# Editing a minibinder against a LytTR-type domain

The target is an HTH LytTR-type domain-containing protein from Eubacteriales.

Target sequence: MEVEINLEPGRSEPKVIILTGEITPAVADLARRLTSGELRFLPGWQDGEVFLLDPKQIRRIWAEEQIVLARTENATFSLKLRLYELEDRLAGSSFLRVSHGEIVNFDHVKSLDFSMAGALSLRLDSGDAVFVSRRYMAKIKSYLGI

The starting binder has 93 residues: SRFPELTVEGLRKFLRTFEEVTDVRAFGDHVVFIVFDRKTKDVSNVTLYRLGPKLLYAEIKSSGDAEQAYLVLQDVAEEFDAIVLDSNGEEIS

Predicted structure:
Amino acid sequence: MEVEINLEPGRSEPKVIILTGEITPAVADLARRLTSGELRFLPGWQDGEVFLLDPKQIRRIWAEEQIVLARTENATFSLKLRLYELEDRLAGSSFLRVSHGEIVNFDHVKSLDFSMAGALSLRLDSGDAVFVSRRYMAKIKSYLGI
Amino acid sequence: SRFPELTVEGLRKFLRTFEEVTDVRAFGDHVVFIVFDRKTKDVSNVTLYRLGPKLLYAEIKSSGDAEQAYLVLQDVAEEFDAIVLDSNGEEIS
């Protein structure tokens, strides 16, 4: 199988084109894996139970002391992964690191507030406000195309 | 106010929120801590003195690359709206 990568400056998401003479089961499975696109389920702990969290439902992930927490619409769970491991695992998704201690799912950001000079605040669909640290600002602006 | 008061205890609490920071110890006028760089495996020992309500001074001893220690100190400067000087007298912020 031949692979070609073409750089297109300004593109926010990669595009995959499968050139094939026939749609075989193997080609269909490859397309399904690429389009399912998927963040795998994340194990989250609450009250001694483990839950398989759908990353699409997670709004924010942050560190408190030695514990990493994930917030969904209705609940908070602990995770066993560190923020830097989660950042790597969620690379290429809507999850971005916004400070040394927090990752935000930008699919759940309702608005951005630039009213304070040199500062960015994110308002999530939960009503939460999250401040963006200066050293993370450039990556976030690039992701948003601003 | 939006910025917490710059105190040694406040520094200790904030520094404990970093994944790469360990062994945070507070004294009367300074904190001591270790920063680990996961990429290079370098270790930095930092002594951070509170010289005033908006002024900090950092001494850094590193096994090699101190970049992660400087990034931590930059975040400290941001958190407390303070000036952090390194041992060369250069501002970190």
């Amino acid at each position: 199988m031949e692979v070609e990568i073409n750089l297109e400056p300004g593109r926010s998401e990669p595009k995959v084109i499968i050139l094939t003479g026939e749609i075989t089961p193997a080609v269909a499975d490859l397309a399904r894996r690429l389009t399912s696109g998927e963040l795998r389920f994340l194990p989250g702990w609450q009250d001694g139970e483990v839950f398989l969290l759908d990353p699409k439902q997670i709004r924010r992930i942050w560190a408190e002391e030695q514990i990493v927490l994930a917030r969904t619409e209705n609940a908070t769970f602990s995770l066993k992964l560190r923020l830097y491991e989660l950042e790597d695992r969620l690379a290429g998704s809507s999850f971005l690191r916004v400070s040394h201690g927090e990752i935000v799912n930008f699919d759940h950001v309702k608005s951005l507030d630039f009213s304070m000079a040199g500062a960015l605040s994110l308002r999530l669909d939960s009503g939460d406000a999250v401040f963006v640290s200066r050293r993370y600002m450039a990556k976030i602006k690039s992701y948003l195309g601003i | 106010s939006r910025f917490p008061e710059l105190t040694v205890e406040g520094l200790r609490k904030f520094l404990r929120t970093f994944e790469e920071v360990t062994d945070v110890r507070a004294f009367g006028d300074h904190v001591v801590f270790i920063v680990f760089d996961r990429k290079t495996k370098d270790v930095s020992n930092v002594t951070l003195y509170r010289l005033g309500p908006k002024l900090l001074y950092a001494e850094i001893k590193s096994s090699g690359d101190a970049e992660q220690a400087y990034l931590v100190l930059q975040d400290v400067a941001e958190e407390f709206d303070a000036i952090v000087l390194d041992s060369n007298g250069e501002e970190i912020s």

The site spans the target's Ala63 to Gln66, Arg82 to Tyr84, Arg97, His100 and a stretch from Phe131 to Arg135, so it is rich in arginine. All structures and outcomes here are computed predictions, untested by experiment.

Each candidate edits the binder and is compared with the parent sequence, meaning the best design so far.

## Glu19→Asp

Q: After Glu19→Asp, how well is the binder predicted to bind?

A: Probably better than before. In this loop, Glu forms salt bridges with the target's Arg82 and Arg97 and hydrogen bonds to the backbone of Leu83 and Tyr84. Asp keeps these, while its packing shifts from Arg82 and Leu83 to Leu83 and Tyr84. The binder's Arg16 now reaches the target's Glu65 and Gln66, and its Thr17 reaches Ala63, though its Glu78 loses a hydrogen bond to Ser133. The shorter acid may draw helix 1 closer. The edit is carried forward.

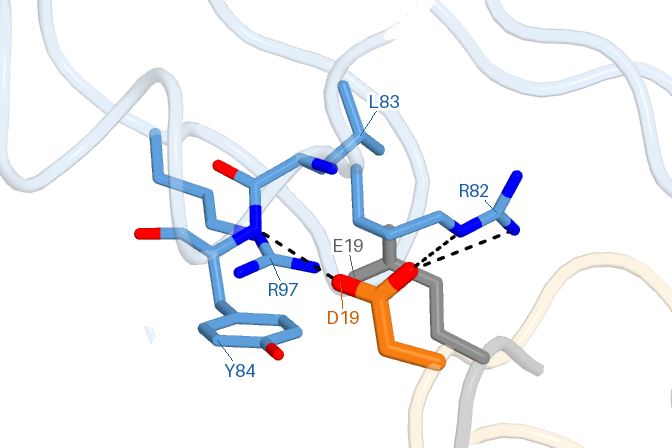
Glu19→Asp beside the target's Arg82, Leu83, Tyr84 and Arg97, with the old side chain gray, the new one orange and target residues blue. The close-ups each come from a single predicted structure, whose polar contacts are dashed; the text follows the consensus of the predictions, so the two can differ.

## Phe14→Gly + Tyr57→Lys + Lys61→Pro + Tyr70→Arg

Q: Does predicted binding go up, go down or stay flat with Phe14→Gly + Tyr57→Lys + Lys61→Pro + Tyr70→Arg?

A: Up. Phe14, in helix 1, rests against the target's His100, which Gly hardly reaches. The other edited positions have no lasting target contact before or after. The binder gains Lys13 packing against Glu65, a Glu20 salt bridge to Arg135 and a Glu79 hydrogen bond to His100, while its Asp75 stops packing against Arg135. Removing the ring may make room around His100, but no edit is isolated. All four are kept.

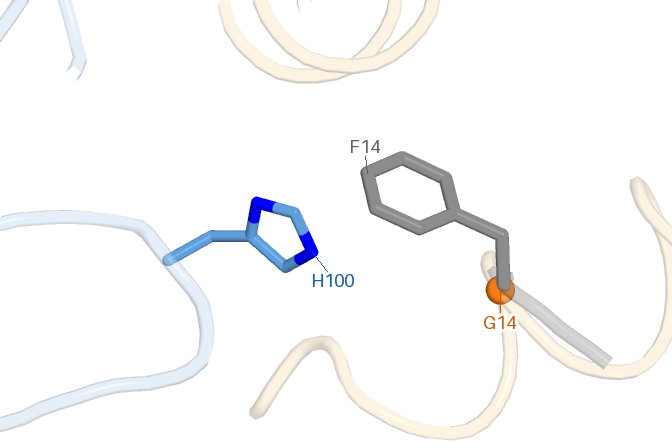
Phe14→Gly beside the target's His100.

## Arg38→Leu + Leu71→Val + Glu78→Arg + Glu79→Lys

Q: With Arg38→Leu + Leu71→Val + Glu78→Arg + Glu79→Lys, would you expect a stronger or weaker binder?

A: Much weaker, with no reliable predicted placement. In the parent, Arg38 lies against the target's Tyr84 and Leu71 against Arg135. Glu78 engages Ser133 and Arg134, and Glu79 bonds to His100. Turning these helix 2 acids into bases plausibly repels the target's arginines, though any of the edits could contribute.

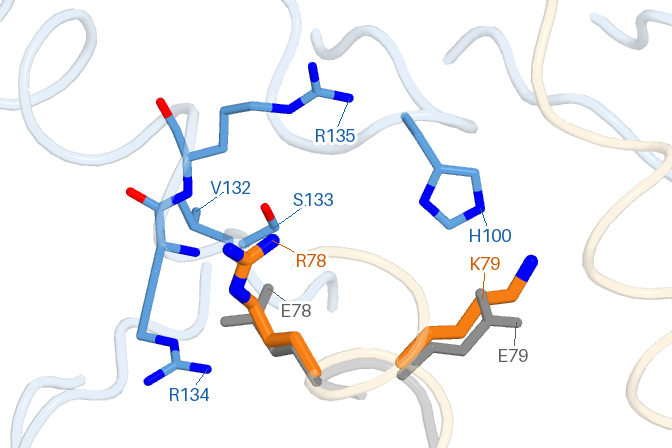
Glu78→Arg + Glu79→Lys laid onto the parent's pose, near the target's His100 and Val132 to Arg135.

## Glu78→Ala

Q: If the binder carried Glu78→Ala, would its predicted binding get stronger?

A: No, it would weaken sharply, leaving the pose uncertain. The parent's Glu78 packs against the target's Ser133 and Arg134, hydrogen bonds to Ser133 and the Arg134 backbone, and pairs with Arg134's charge. Alanine's methyl group can supply none of that polar chemistry, which suggests that Glu78 is an anchor.

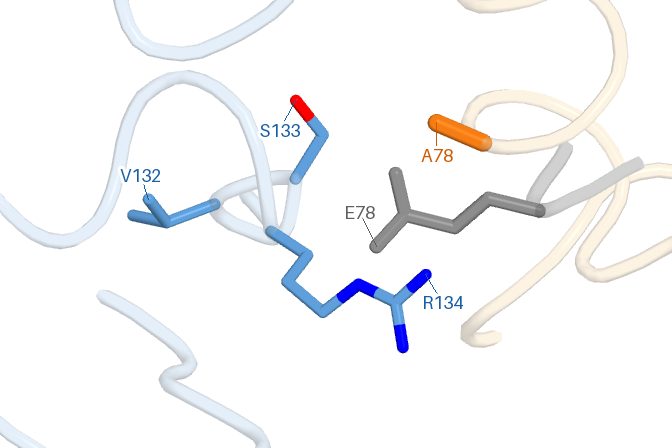
Glu78→Ala beside the target's Val132, Ser133 and Arg134.

## Arg2→Met + Asp19→Glu + Arg38→Leu

Q: Is Arg2→Met + Asp19→Glu + Arg38→Leu favourable or unfavourable for predicted binding?

A: Strongly unfavourable. The parent's loop residues Arg2 and Arg38 lie against the target's Phe131 and Tyr84 respectively, but Met and Leu hold no lasting contact. Arginine's flat, charged tip may suit those aromatic rings better. Glu19 keeps the backbone hydrogen bonds and the Arg97 salt bridge but lacks the one to Arg82. The blame cannot be apportioned.

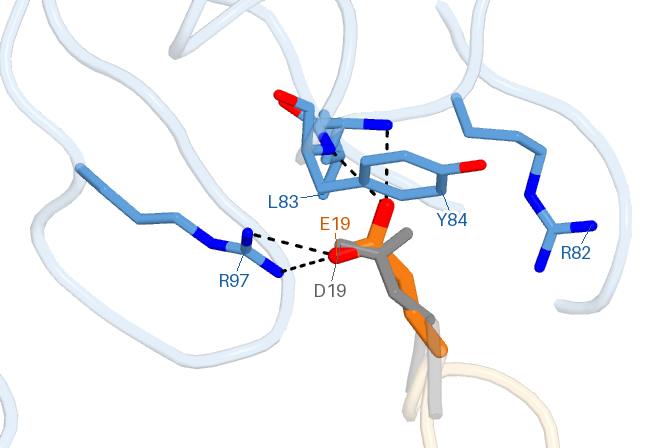
Asp19→Glu beside the target's Arg82, Leu83, Tyr84 and Arg97.

## Leu55→Gly

Q: After Leu55→Gly, how well is the binder expected to bind?

A: Probably about as well as before. This strand 3 position has no persistent target contact with either residue, so the interface has little to lose directly. The parent keeps Leu.

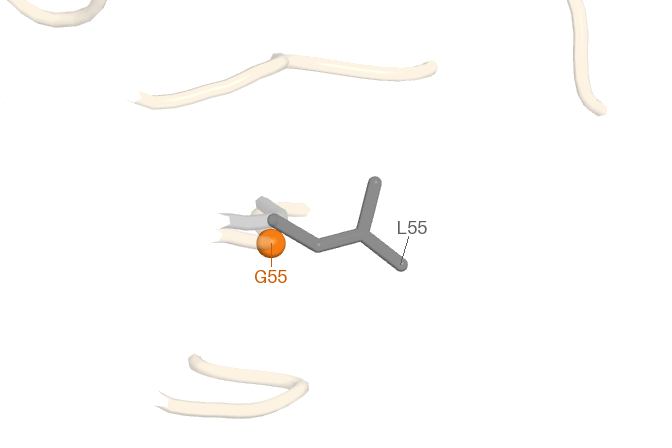
Leu55→Gly, with no target residue close enough to draw.

## Phe18→Tyr + Glu20→Asp + Glu78→Gln

Q: Up, down or flat: what does Phe18→Tyr + Glu20→Asp + Glu78→Gln do to predicted binding?

A: Far down, and no dependable pose emerges. Tyr adds a hydroxyl to the loop ring that meets the target's His100, Asp shortens the acid that pairs with Arg135, and Gln removes the charge facing Arg134. Each looks conservative, yet each alters a contact, and their effects cannot be separated.

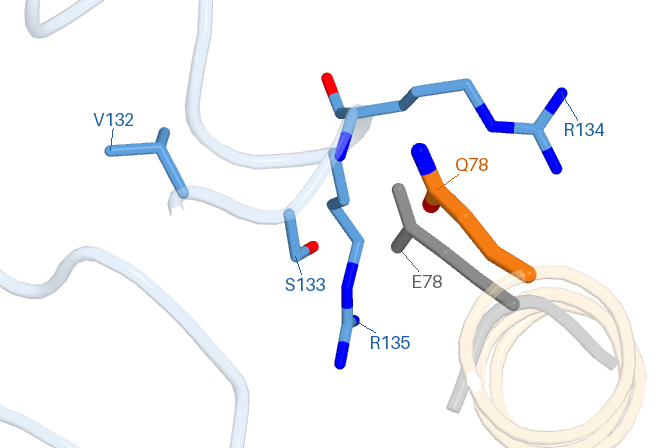
Glu78→Gln laid onto the parent's pose, near the target's Val132 to Arg135.

## Thr22→Ser

Q: Would Thr22→Ser give a stronger or weaker binder in the prediction?

A: Neither; it is comparable to before. Neither side chain at this loop position holds on to the target. The binder's Asp19 loses its salt bridge to the target's Arg82, so that pairing may be dispensable. The parent stays unchanged.

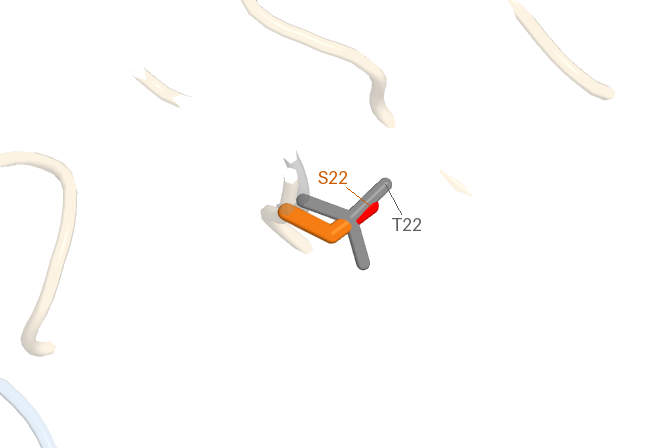
Thr22→Ser, with no target residue close enough to draw.

## Gly14→Ser + Asp19→Trp + Glu78→Thr

Q: If the binder carried Gly14→Ser + Asp19→Trp + Glu78→Thr, would its modelled binding get stronger?

A: No, it would weaken greatly, with no trustworthy placement. Ser adds a small side chain near the target's His100. Trp puts a bulky ring where Asp accepts backbone hydrogen bonds from Leu83 and Tyr84, and Thr offers Arg134 neither Glu's reach nor its charge. Losing the acids is a likely cause, though it is not isolated.

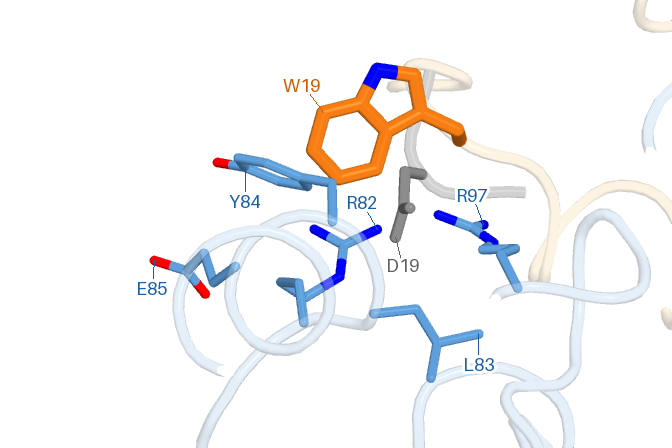
Asp19→Trp laid onto the parent's pose, near the target's Arg82 to Glu85 and Arg97.

## Arg2→His + Asp19→Pro + Arg38→Gln + Leu71→Met

Q: Is Arg2→His + Asp19→Pro + Arg38→Gln + Leu71→Met predicted to be favourable or unfavourable for binding?

A: Very unfavourable, and the pose is unresolved. Pro constrains the loop and has no carboxylate for the target's Arg97 or backbone. The other edits replace the side chains lying against the target's Phe131, Tyr84 and Arg135, so several supports change at once.

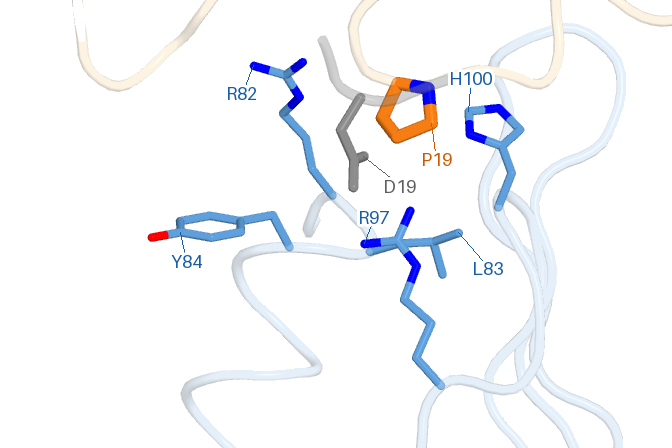
Asp19→Pro near the target's Arg82, Leu83, Tyr84, Arg97 and His100.

## Thr22→Ser + Gly28→Asp + Glu79→Asp

Q: After Thr22→Ser + Gly28→Asp + Glu79→Asp, how well is the binder predicted to bind?

A: Probably better than before. Asp79 retains the hydrogen bond to the target's His100, and the binder's Asp75 now packs against that residue, while its Glu20 loses the salt bridge to Arg135. The shorter acid may seat helix 2 closer. Loop positions 22 and 28 make no sustained contact. Ser22 alone looks neutral, but Asp28 and Asp79 cannot be credited separately. All three edits enter the parent sequence.

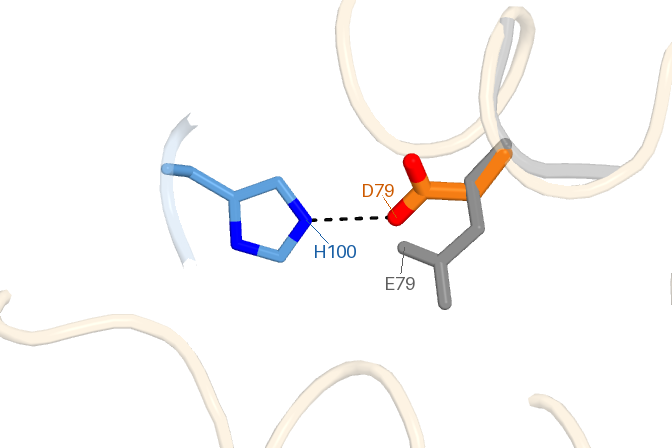
Glu79→Asp beside the target's His100.

## Glu78→Asn

Q: Does predicted binding go up, go down or stay flat with Glu78→Asn?

A: Down, by a wide margin. In this parent, Glu78 packs against the target's Ser133 and Arg134 and hydrogen bonds to the Arg134 backbone. Asn only grazes Arg134. Being shorter and uncharged, it seems unable to hold that spot.

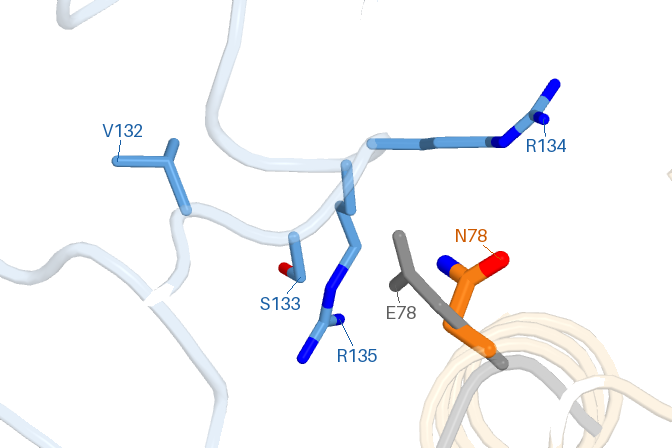
Glu78→Asn beside the target's Val132 to Arg135.

## Arg2→Leu + Thr17→Lys + Phe18→Thr + Asp19→His

Q: Would you expect Arg2→Leu + Thr17→Lys + Phe18→Thr + Asp19→His to make a stronger or weaker binder?

A: Much weaker, with no convincing predicted pose. Leu replaces the arginine on the target's Phe131, and a long Lys replaces the compact Thr against Ala63 and Glu64. The ring meeting His100 and the acid pairing with Arg97 both disappear. Any of these could matter.

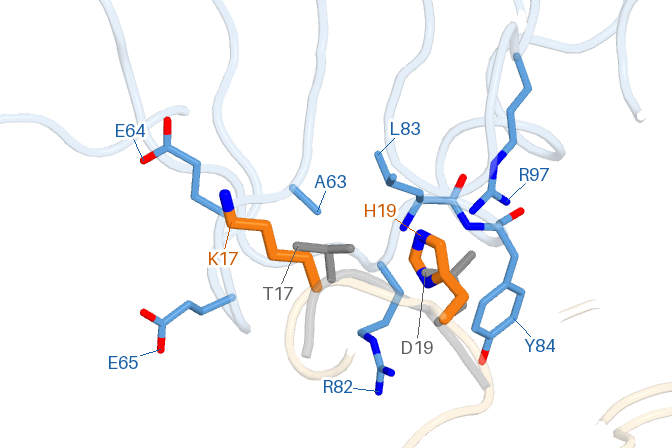
Asp19→His + Thr17→Lys laid onto the parent's pose, near the target's Ala63 to Glu65, Arg82 to Tyr84 and Arg97.

## Arg2→Tyr + Leu71→Lys + Asp79→Glu

Q: If the binder carried Arg2→Tyr + Leu71→Lys + Asp79→Glu, would its predicted binding get stronger?

A: No, it would fall steeply, leaving the placement in doubt. Lys brings a positive charge where Leu lies against the target's Arg135, a plausible source of repulsion. Tyr changes the partner for Phe131, and Glu restores an acid that bonds to His100 in an earlier parent. No single cause is established.

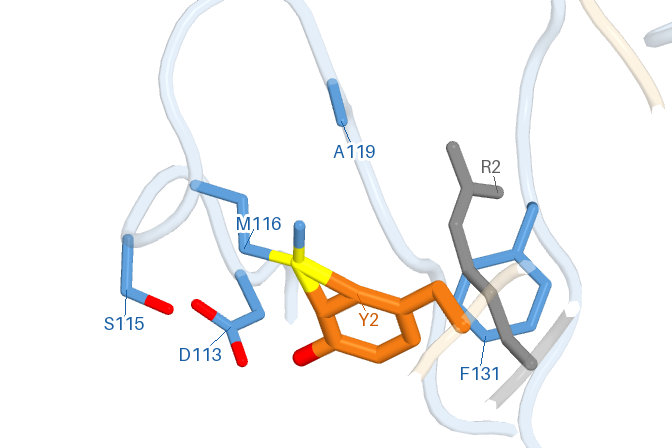
Arg2→Tyr near the target's Asp113, Ser115, Met116, Ala119 and Phe131.

## Glu78→Asp

Q: Is Glu78→Asp favourable or unfavourable for computed binding?

A: Strongly unfavourable. Asp keeps the packing and backbone hydrogen bond at the target's Arg134 and even adds a salt bridge there, but it no longer lies against Ser133. The contacts only partly explain so large a drop. Charge alone seems insufficient, and Glu's extra methylene may set the spacing that helix 2 needs.

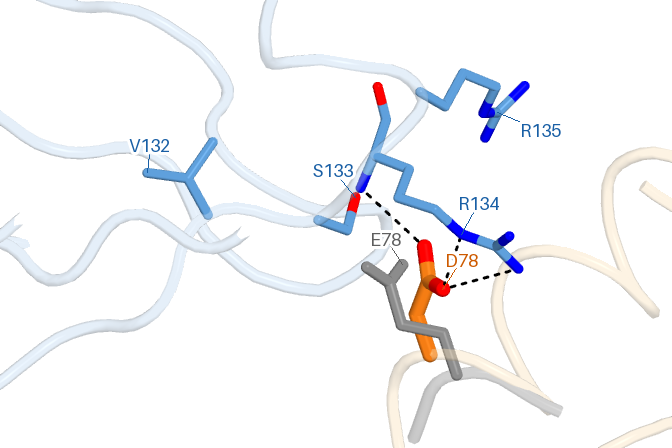
Glu78→Asp beside the target's Val132 to Arg135.

## Thr17→Phe

Q: After Thr17→Phe, how well is the binder expected to bind?

A: Probably far less well than before. Thr, in helix 1, fits against the target's Ala63 and Glu64, whereas Phe meets only Glu64. The binder's Arg16 also stops packing against Gln66, and its Asp19 against Tyr84. The large ring may wedge this region away from the target.

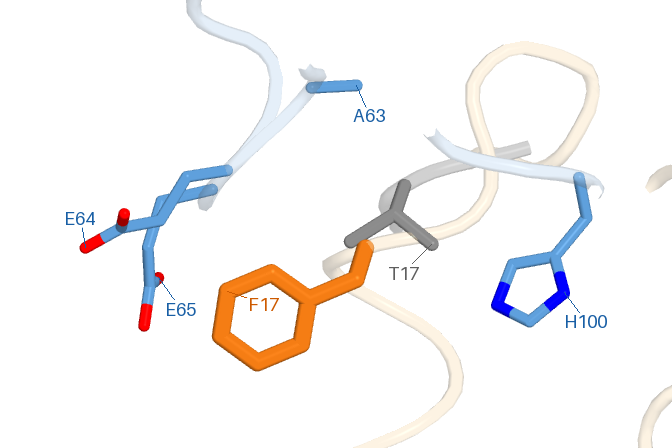
Thr17→Phe near the target's Ala63, Glu64, Glu65 and His100.

## What this target wants

The best design carries Phe14→Gly + Glu19→Asp + Thr22→Ser + Gly28→Asp + Tyr57→Lys + Lys61→Pro + Tyr70→Arg + Glu79→Asp. It is predicted to bind far better than the starting binder, with a confidently modelled interface.

Final sequence: SRFPELTVEGLRKGLRTFDEVSDVRAFDDHVVFIVFDRKTKDVSNVTLYRLGPKLLKAEIPSSGDAEQARLVLQDVAEDFDAIVLDSNGEEIS

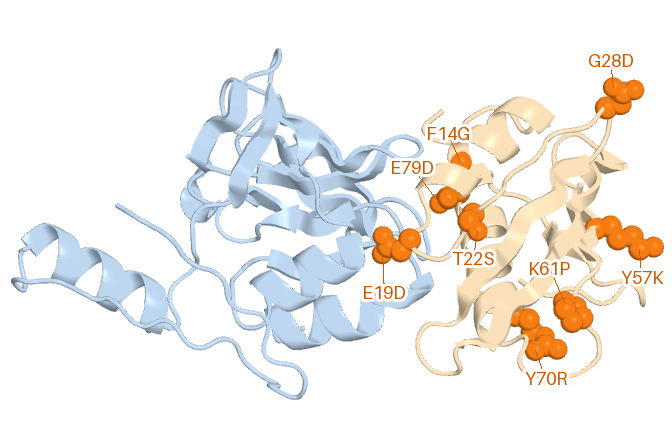
The final complex, with the target pale blue, the binder pale orange and side chains that differ from the start as orange spheres.

The predictions favour acids of particular lengths. The binder's position 19 prefers Asp, facing the target's Arg97 and the backbone of Leu83 and Tyr84. Position 78 prefers Glu, against Ser133 and Arg134: Ala, Asn and even Asp each do far worse as lone edits. Position 17 prefers compact Thr to bulky Phe beside Ala63 and Glu64.

Other preferences are less certain, resting on grouped edits or modelled contacts alone. The binder's Phe18, Asp75 and Asp79 surround the target's His100, with Gly14 nearby. Its Leu71 and Asp75 meet Arg135, its Arg2 and Arg38 lie against Phe131 and Tyr84, and its Lys13 and Arg16 meet Glu65.

The predictions argue against removing the acids at 19 and 78, shortening Glu78 or putting a large ring at 17, and more tentatively against placing positive charges at 71, 78 or 79.